# Substitutions in a minibinder against a type II haloacid dehalogenase

The starting design was a 90-residue minibinder that laid its first and third helices against a type II haloacid dehalogenase from Ustilaginales. All structures and binding outcomes described here were computed predictions, not measurements.

Target sequence: MSSEGSSIMDRVEVLYFDVFGTVVDYVDTVTKALRWEIANTAIADASVLQALQQDYDWRYFTLMWRQQYKLETKRLADIGNPDKVTVDQMHMNALNRLIADLPLAPGKESSRAVAHHATKAVSKALDQAWTQDVRERLNFTWHLLEPWADSVAGLQALKAHFKLGTLTNGNLNLMVDMAKHANLAWDFVLTADMMGSFKPDPLMYRKAMQLFDIQLEADAHKACMVAAHLYDLEAAKACGMTTVFISSRPTEDQLPAEGKPGYVDLVVADLLELAQFIR

Starting binder: MKDYDEMSEEEKREIEDKIVKVAEDGDIKDIDKFVEKYDSENIQKIIEVGAILPMIYNAAFMNDEEKKEEYLERLEALGEKYDLDEDEDE

Predicted starting complex, target first:
């Protein structure tokens, strides 16, 4: 048990959580929804259907789907969000684009089944088969994500000692549905559409602190950003927040080979380990 | 020298996840650093082609013509390096 970690957490009053990947596991849930959907899809060309059902890498599709949303939020953080695009809308736009031009996982370009049907023909068949109703059902899967094994119990243990809630690029409706589904007992939900920007814009972090009357220069260490993404913690630290990196999320960021970055105050495997630093 | 198809599913997943991360960051030099970890030309081809393709996809999605041009030039060089014009199985 590290006395430095407990000393760091003793100064903290409010925990702000990144959600996607940090608190919830999106990869398995979304991939299973995609596989279920294709298993129940009718396509007249049996070879195309078999390629999609048995050879296509739907986990890779999930990773690409998530990646395109992340790139868009970073771009919008730099320029504002003049069209007020939400994450739900970004997910739908990305889904439509990925269906129209299916990404191929590394090494799948030479797959015999995929090679026989050319990616364009397979994408065209899928684009026709997956109507708007199907896409709306698939896109709603982001509202139904499962928590990591530690998240519910970890949040409950932390809630006894801190005010805690989200600071997320997701939209409010998405976060509320997800919290109800995954039993995430937030004290508060701060989202990009409420806040008027996206992380890593300093506005997100500064406004989150001001809402709890935390003085940005004197008391910013009382606010703690908890995330599995280093860019988020770097931006939070630049605003003076205490920063906690969650290291055990397999599809999220990993610590650099050089070790813990200077902008990370504490590294823990998961939310249960973080709760061990409460005195 | 172990080829990609001889790797376990866990090893393939690890490579796939890192390819996705490299493509997200969008720095071609990170591809070069990644391939240096492997001696197999087969695995190096998987990494180089596997990373540049999603980079092109992302640049097109973001309407970043300067990056798209950069990545297409790299893909053309890889095509010559690895003879990627057509599937040679048939």
């Amino acid at each position: 048990m590290s006395s430095e970690g407990s000393s760091i957490m003793d100064r903290v009053e409010v925990l702000y959580f990144d959600v996607f990947g940090t608190v919830v596991d999106y990869v398995d849930t979304v991939t299973k929804a995609l596989r279920w959907e294709i298993a129940n899809t009718a396509i007249a060309d049996a070879s195309v259907l078999q390629a999609l059902q048995q050879d296509y890498d739907w986990r890779y599709f999930t990773l690409m789907w998530r990646q395109q949303y992340k790139l868009e939020t970073k771009r919008l953080a730099d320029i504002g969000n003049p069209d007020k695009v939400t994450v739900d809308q970004m997910h739908m736009n990305a889904l439509n684009r990925l269906i129209a031009d299916l990404p191929l996982a590394p090494g799948k370009e030479s797959s015999r089944a995929v090679a026989h049907h050319a990616t364009k023909a397979v994408s065209k068949a899928l684009d026709q088969a997956w109507t708007q109703d199907v896409r709306e059902r698939l896109n709603f899967t982001w509202h139904l994500l499962e928590p990591w094994a530690d998240s519910v119990a970890g949040l409950q243990a932390l809630k006894a000692h801190f005010k805690l809630g989200t600071l997320t690029n997701g939209n409010l409706n998405l976060m509320v549905d997800m919290a109800k589904h995954a039993n995430l007992a937030w004290d508060f939900v701060l989202t990009a559409d409420m806040m008027g920007s996206f992380k890593p814009d300093p506005l997100m972090y500064r406004k989150a602190m001001q809402l709890f009357d935390i003085q940005l220069e004197a008391d910013a260490h009382k606010a703690c950003m908890v995330a599995a993404h280093l860019y988020d913690l770097e931006a939070a630290k630049a605003c003076g927040m205490t920063t906690v990196f969650i290291s055990s999320r397999p599809t999220e960021d990993q610590l650099p080979a050089e070790g813990k970055p200077g902008y990370v105050d504490l590294v823990v495997a998961d939310l249960l380990e973080l709760a061990q630093f409460i005195r | 020298m172990k080829d990609y198809d001889e790797m376990s599913e866990e090893e393939k997943r690890e490579i796939e996840d890192k390819i996705v991360k490299v493509a997200e960051d969008g720095d071609i030099k990170d591809i070069d650093k990644f391939v240096e970890k492997y001696d197999s030309e087969n695995i190096q081809k998987i990494i180089e082609v596997g990373a540049i393709l999603p980079m092109i996809y992302n640049a097109a999605f973001m309407n970043d013509e300067e990056k798209k041009e950069e990545y297409l030039e790299r893909l053309e060089a890889l095509g010559e390096k690895y003879d990627l014009d057509e599937d040679e199985d048939e």

On binder helix 1, Arg13, Glu16 and Asp17 surrounded target Arg59, Val20 rested on target Tyr60 and Leu63, and Glu24 paired with target Lys70 and Lys74. Helix 3 ran from Ile46, on the target's Pro106 loop, through Pro54 and Tyr57 to Met62, which lay against target Leu71 and Arg75.

## Glu17, Thr20 and Phe50

Glutamate in place of Asp17, threonine in place of Val20 and phenylalanine in place of Gly50 yielded a far looser predicted binder. The variant could not be placed reliably, so its contacts offered no explanation. Gly50 had sat near target Tyr60 and Pro106, where a ring may not have fitted.

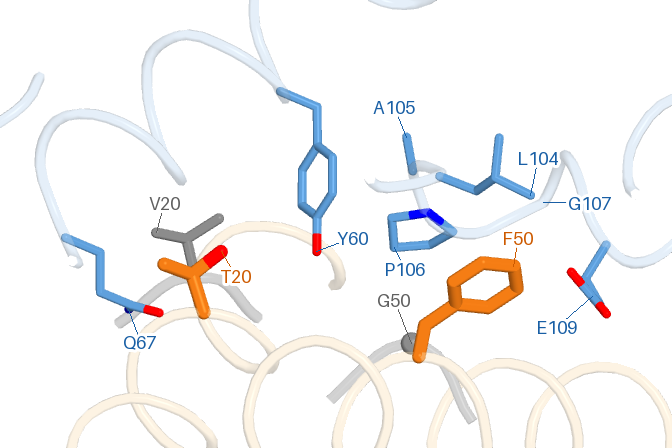
Binder Phe50 and Thr20 near target Tyr60, Gln67 and Pro106, with old side chains gray, new ones orange and target residues blue. Here and below, any dashes link polar atoms that lie close in one sampled model; some don't hold up in repeat predictions, and the text doesn't count them.

## Ser54 and Gln57

With serine in place of Pro54 and glutamine in place of Tyr57, predicted binding stayed flat. Ser54 traded packing against target Met64 for a hydrogen bond to target Tyr60. Gln57 lost the ring's contacts but still bonded to the backbone of target Asp101 and reached target Pro103, perhaps compensating. The starting design remained the template.

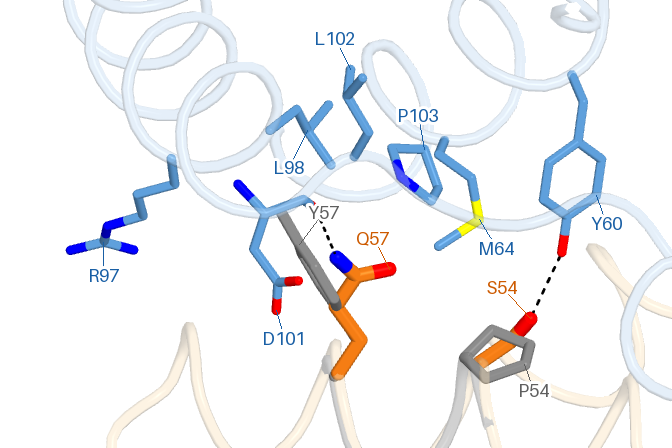
Binder Gln57 and Ser54 with target Tyr60, Met64, Asp101 and Pro103.

## Gln16 and Asn17

Glutamine in place of Glu16 and asparagine in place of Asp17 rendered the modelled binder more potent. Both acids had formed salt bridges with target Arg59, but Glu16 also lay close to target Asp57. The amides both hydrogen-bonded to that arginine, Gln16 also bonded to the aspartate, and Asn17 reached the backbone of target Pro250. Relieving repulsion while adding hydrogen bonds probably outweighed the lost salt bridges. This variant became the template.

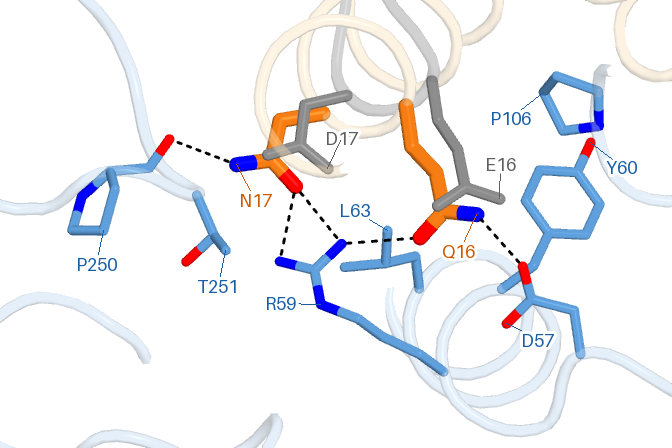
Binder Gln16 and Asn17 with target Asp57, Arg59 and Pro250.

## Asn13, Arg53 and Asp60

With asparagine in place of Arg13, arginine in place of Leu53 and aspartate in place of Ala60, the binder was predicted to bind better. Asn13 kept the contact with target Arg59 without setting a positive charge beside it. Arg53 lay against target Glu109, which Leu53 had not held steadily in this template, while Asp60 only grazed target Arg97. Better charge matching was a plausible cause, and all three were carried forward.

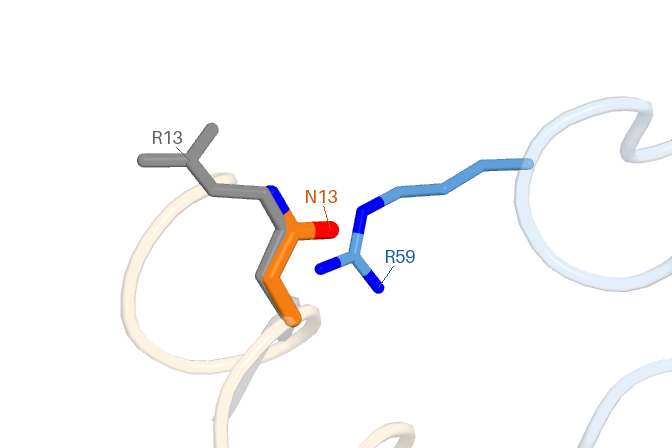
Asparagine in place of binder Arg13, beside target Arg59.

## Asp42 and Ser50

Aspartate in place of Asn42 and serine in place of Gly50 yielded predicted binding equivalent to the template's. Position 42 had no lasting target contact either way. Ser50 settled against target Pro106, but contacts slipped elsewhere, and neither substitution was kept.

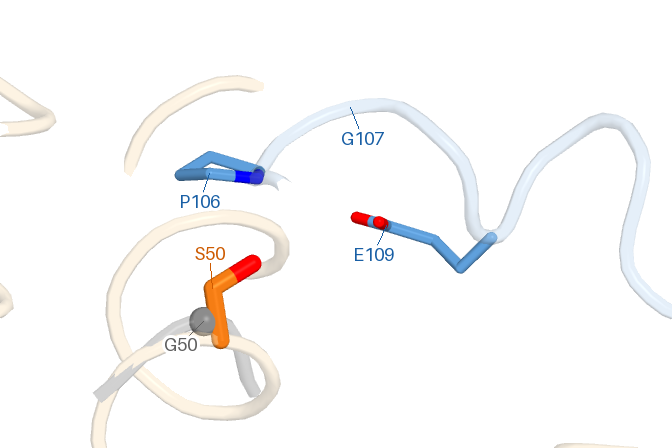
Serine in place of binder Gly50, with target Pro106, Gly107 and Glu109.

## Lys24, Gln58 and Glu62

With lysine in place of Glu24, glutamine in place of Asn58 and glutamate in place of Met62, computed binding fell sharply. The charge reversal removed salt bridges to target Lys70 and Lys74, and Gln58 lost hydrogen bonds to target Gln67 and Gln68. Glu62 scarcely reached target Leu71, where methionine had packed. Any of these losses could have contributed.

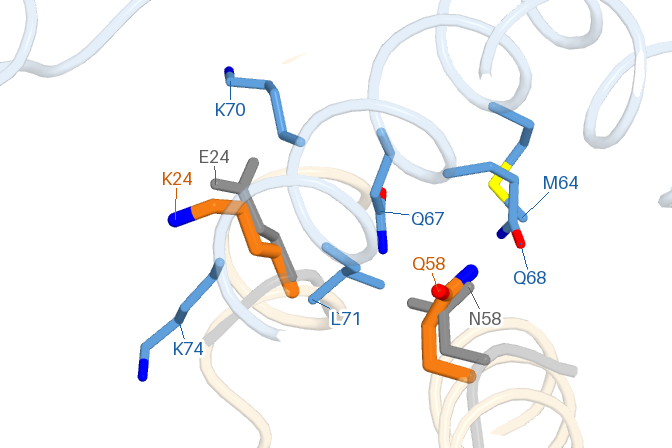
Binder Lys24 and Gln58 with target Gln67, Gln68, Lys70 and Lys74.

## Val46 and Ser50

Valine in place of Ile46 and serine in place of Gly50 left the modelled binder about equally potent. The shorter valine still covered target Pro106 and Gly107, and Ser50 again met that proline without evident benefit. The template stood.

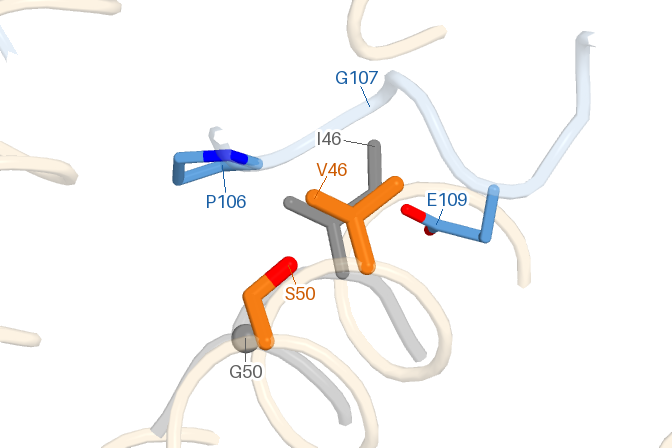
Binder Val46 and Ser50 with target Pro106, Gly107 and Glu109.

## His4, Tyr50 and Ile62

Given histidine in place of Tyr4, tyrosine in place of Gly50 and isoleucine in place of Met62, the binder was expected to bind far worse. His4 bonded to the backbone of target Gly107, and Tyr50 lay along the target loop from Leu104 to Glu109, but Ile62 largely let go of target Leu71 and Arg75. That loss may have mattered, although a second large drop with a ring at position 50 also suggested crowding.

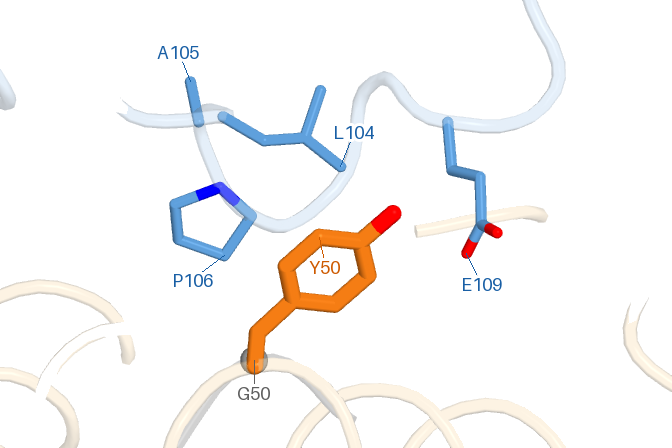
Tyrosine in place of binder Gly50, with target Leu104, Ala105, Pro106 and Glu109.

## Ser35, Val54 and Phe57

Serine in place of Val35, valine in place of Pro54 and phenylalanine in place of Tyr57 gave a binder predicted to match the template. Position 35 made no steady target contact, and Val54 kept proline's contact with target Met64. Phe57 preserved the ring's packing without its hydrogen bonds to the target backbone, so the hydroxyl appeared dispensable here. None was adopted.

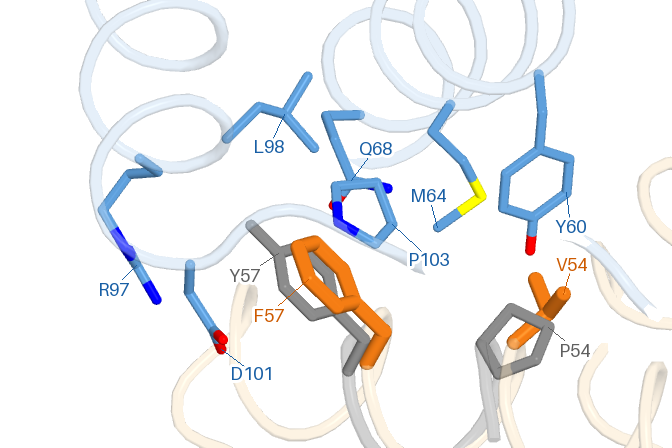
Binder Phe57 and Val54 with target Met64, Gln68, Leu98 and Asp101.

## Trp61 and Glu85

With tryptophan in place of Phe61 and glutamate in place of Asp85, computed binding held level. The larger ring stayed on target Arg97 and extended to target Asn93. Glu85 exchanged a salt bridge with target Arg112 for backbone hydrogen bonds. The added contacts brought no clear gain, and the template was unchanged.

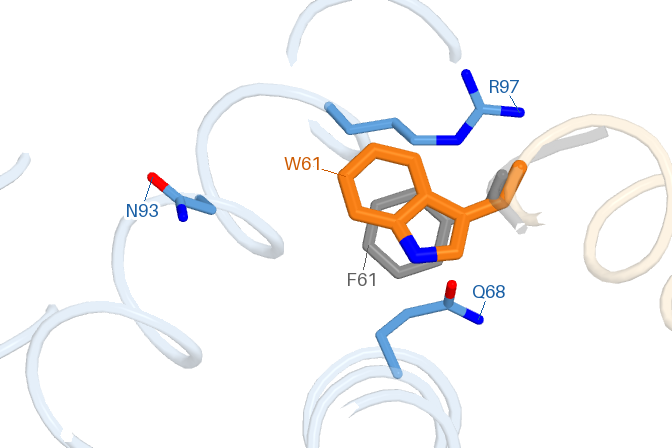
Tryptophan in place of binder Phe61, with target Gln68, Asn93 and Arg97.

## Val19, Ala54 and Ala79

Valine in place of Ile19, with alanine in place of both Pro54 and Gly79, made the binder more potent in the prediction. The contacts did not readily explain it: Val19 stayed on target Pro106, Ala54 only brushed target Met64, and Ala79 had no steady target partner. Alanine suits a helix better than proline or glycine does, so helices 3 and 4 may have been stabilized. This became the template.

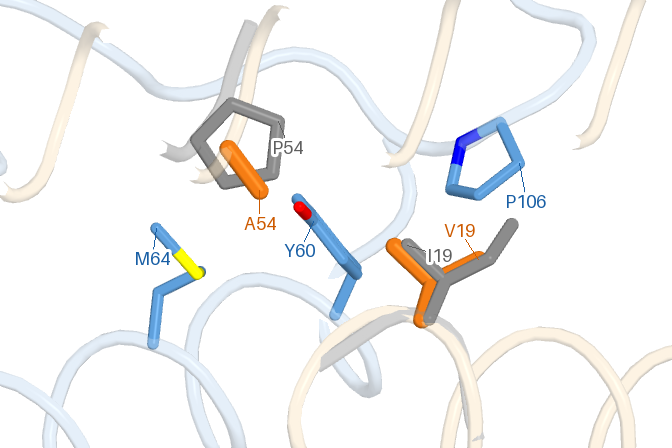
Binder Ala54 and Val19 with target Tyr60, Met64 and Pro106.

## Gly53, Leu54 and Phe84

With glycine in place of Arg53, leucine in place of Ala54 and phenylalanine in place of Leu84, the binder was predicted to bind worse. Gly53 gave up packing against target Leu104 and a salt bridge with target Glu109. Leu54 reached target Met64, while position 84 stayed disengaged. Glycine may have loosened the helix, or the bulkier leucine may have shifted its seating.

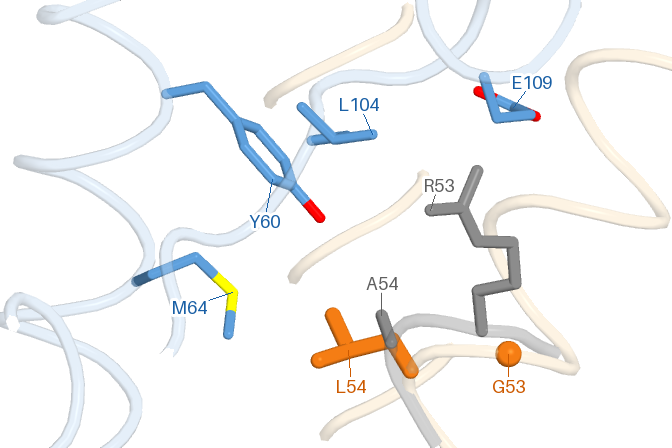
Binder Gly53 and Leu54 with target Met64, Leu104 and Glu109.

## Leu24, Ala50 and Ala53

Leucine in place of Glu24, with alanine in place of both Gly50 and Arg53, yielded about the same predicted affinity. Salt bridges to target Lys70 and Glu109 disappeared, but Leu24 spread over target Gln67, Lys70 and Leu71, and Ala50 met target Pro106. Neither bridge seemed essential, perhaps because new packing compensated. The template was retained.

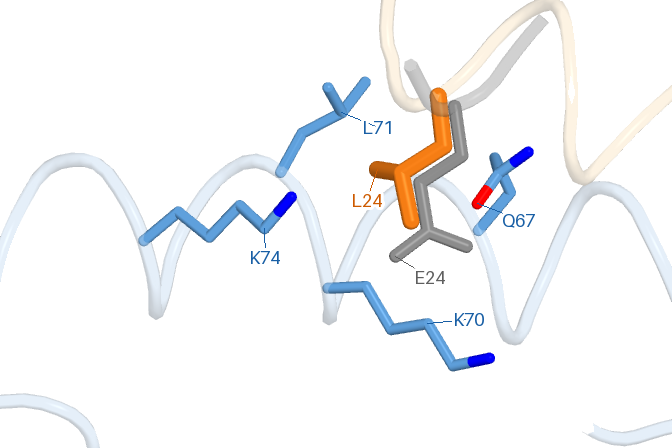
Leucine in place of binder Glu24, with target Gln67, Lys70 and Leu71.

## Leu62 and Ala86

With leucine in place of Met62 and alanine in place of Glu86, predicted binding hardly moved. Leucine held target Leu71 and Arg75 as methionine had, something glutamate and isoleucine had not done. Position 86 made no lasting contact, and neither change was kept.

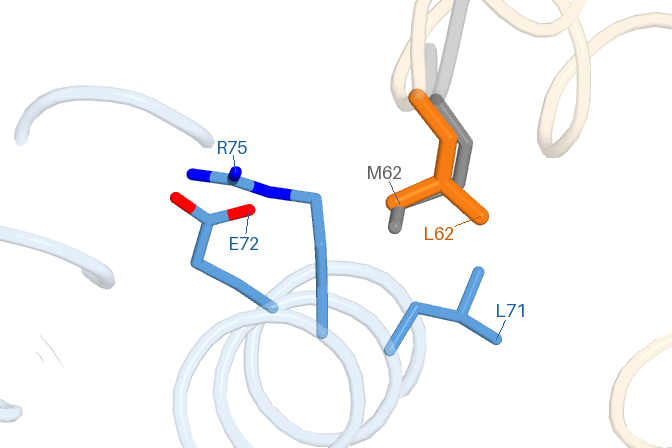
Leucine in place of binder Met62, with target Leu71, Glu72 and Arg75.

## Glu46, Asp86 and Gln88

Glutamate in place of Ile46, aspartate in place of Glu86 and glutamine in place of Glu88 left modelled potency much the same. Glu46 swapped packing against target Pro106 for a hydrogen bond to the backbone of target Gly107. In the tail, Asp86 skimmed target Arg112, while Gln88 lost the salt bridge to that arginine and touched target Ala113. These exchanges apparently balanced, and the template stood.

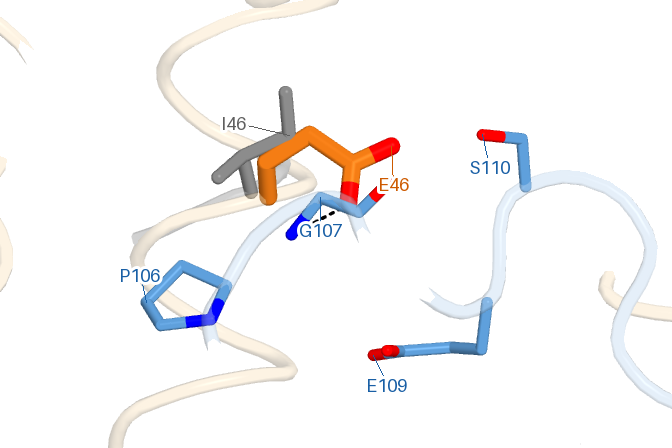
Glutamate in place of binder Ile46, with target Pro106 and Gly107.

## The substitutions carried forward

The best design combined Asn13, Gln16, Asn17, Val19, Arg53, Ala54, Asp60 and Ala79. It was predicted to bind far better than the starting design, with a confidently modelled interface.

Final binder: MKDYDEMSEEEKNEIQNKVVKVAEDGDIKDIDKFVEKYDSENIQKIIEVGAIRAMIYNADFMNDEEKKEEYLERLEALAEKYDLDEDEDE

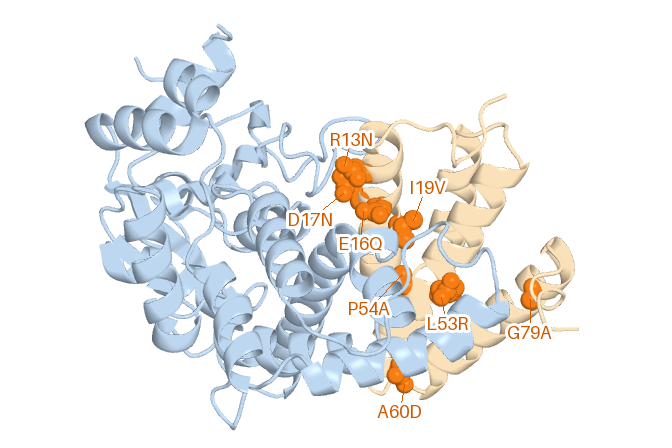
The final complex, with the target pale blue, the binder pale orange and the substituted side chains as orange spheres.

## What this target wanted from a binder

On helix 1, the predictions favored neutral amides at positions 13, 16 and 17 around target Arg59 and its acidic neighbor Asp57. Val20 supplied hydrophobic packing. Position 24, facing target Lys70, accepted glutamate or leucine.

On helix 3, they favored small residues at positions 50 and 54: glycine, alanine or serine at the former, and alanine at the latter. Tyr57, Asn58 and Phe61 carried much of the contact, though positions 57 and 61 tolerated alternatives, as did 46 and 53. Position 62 packed best as methionine or leucine against target Leu71 and Arg75.

The predictions argued against aromatics at binder position 50, lysine at 24, glutamine at 58, glutamate or isoleucine at 62, and glycine at 53 alongside leucine at 54. Because substitutions always came in groups, each individual preference remained an inference.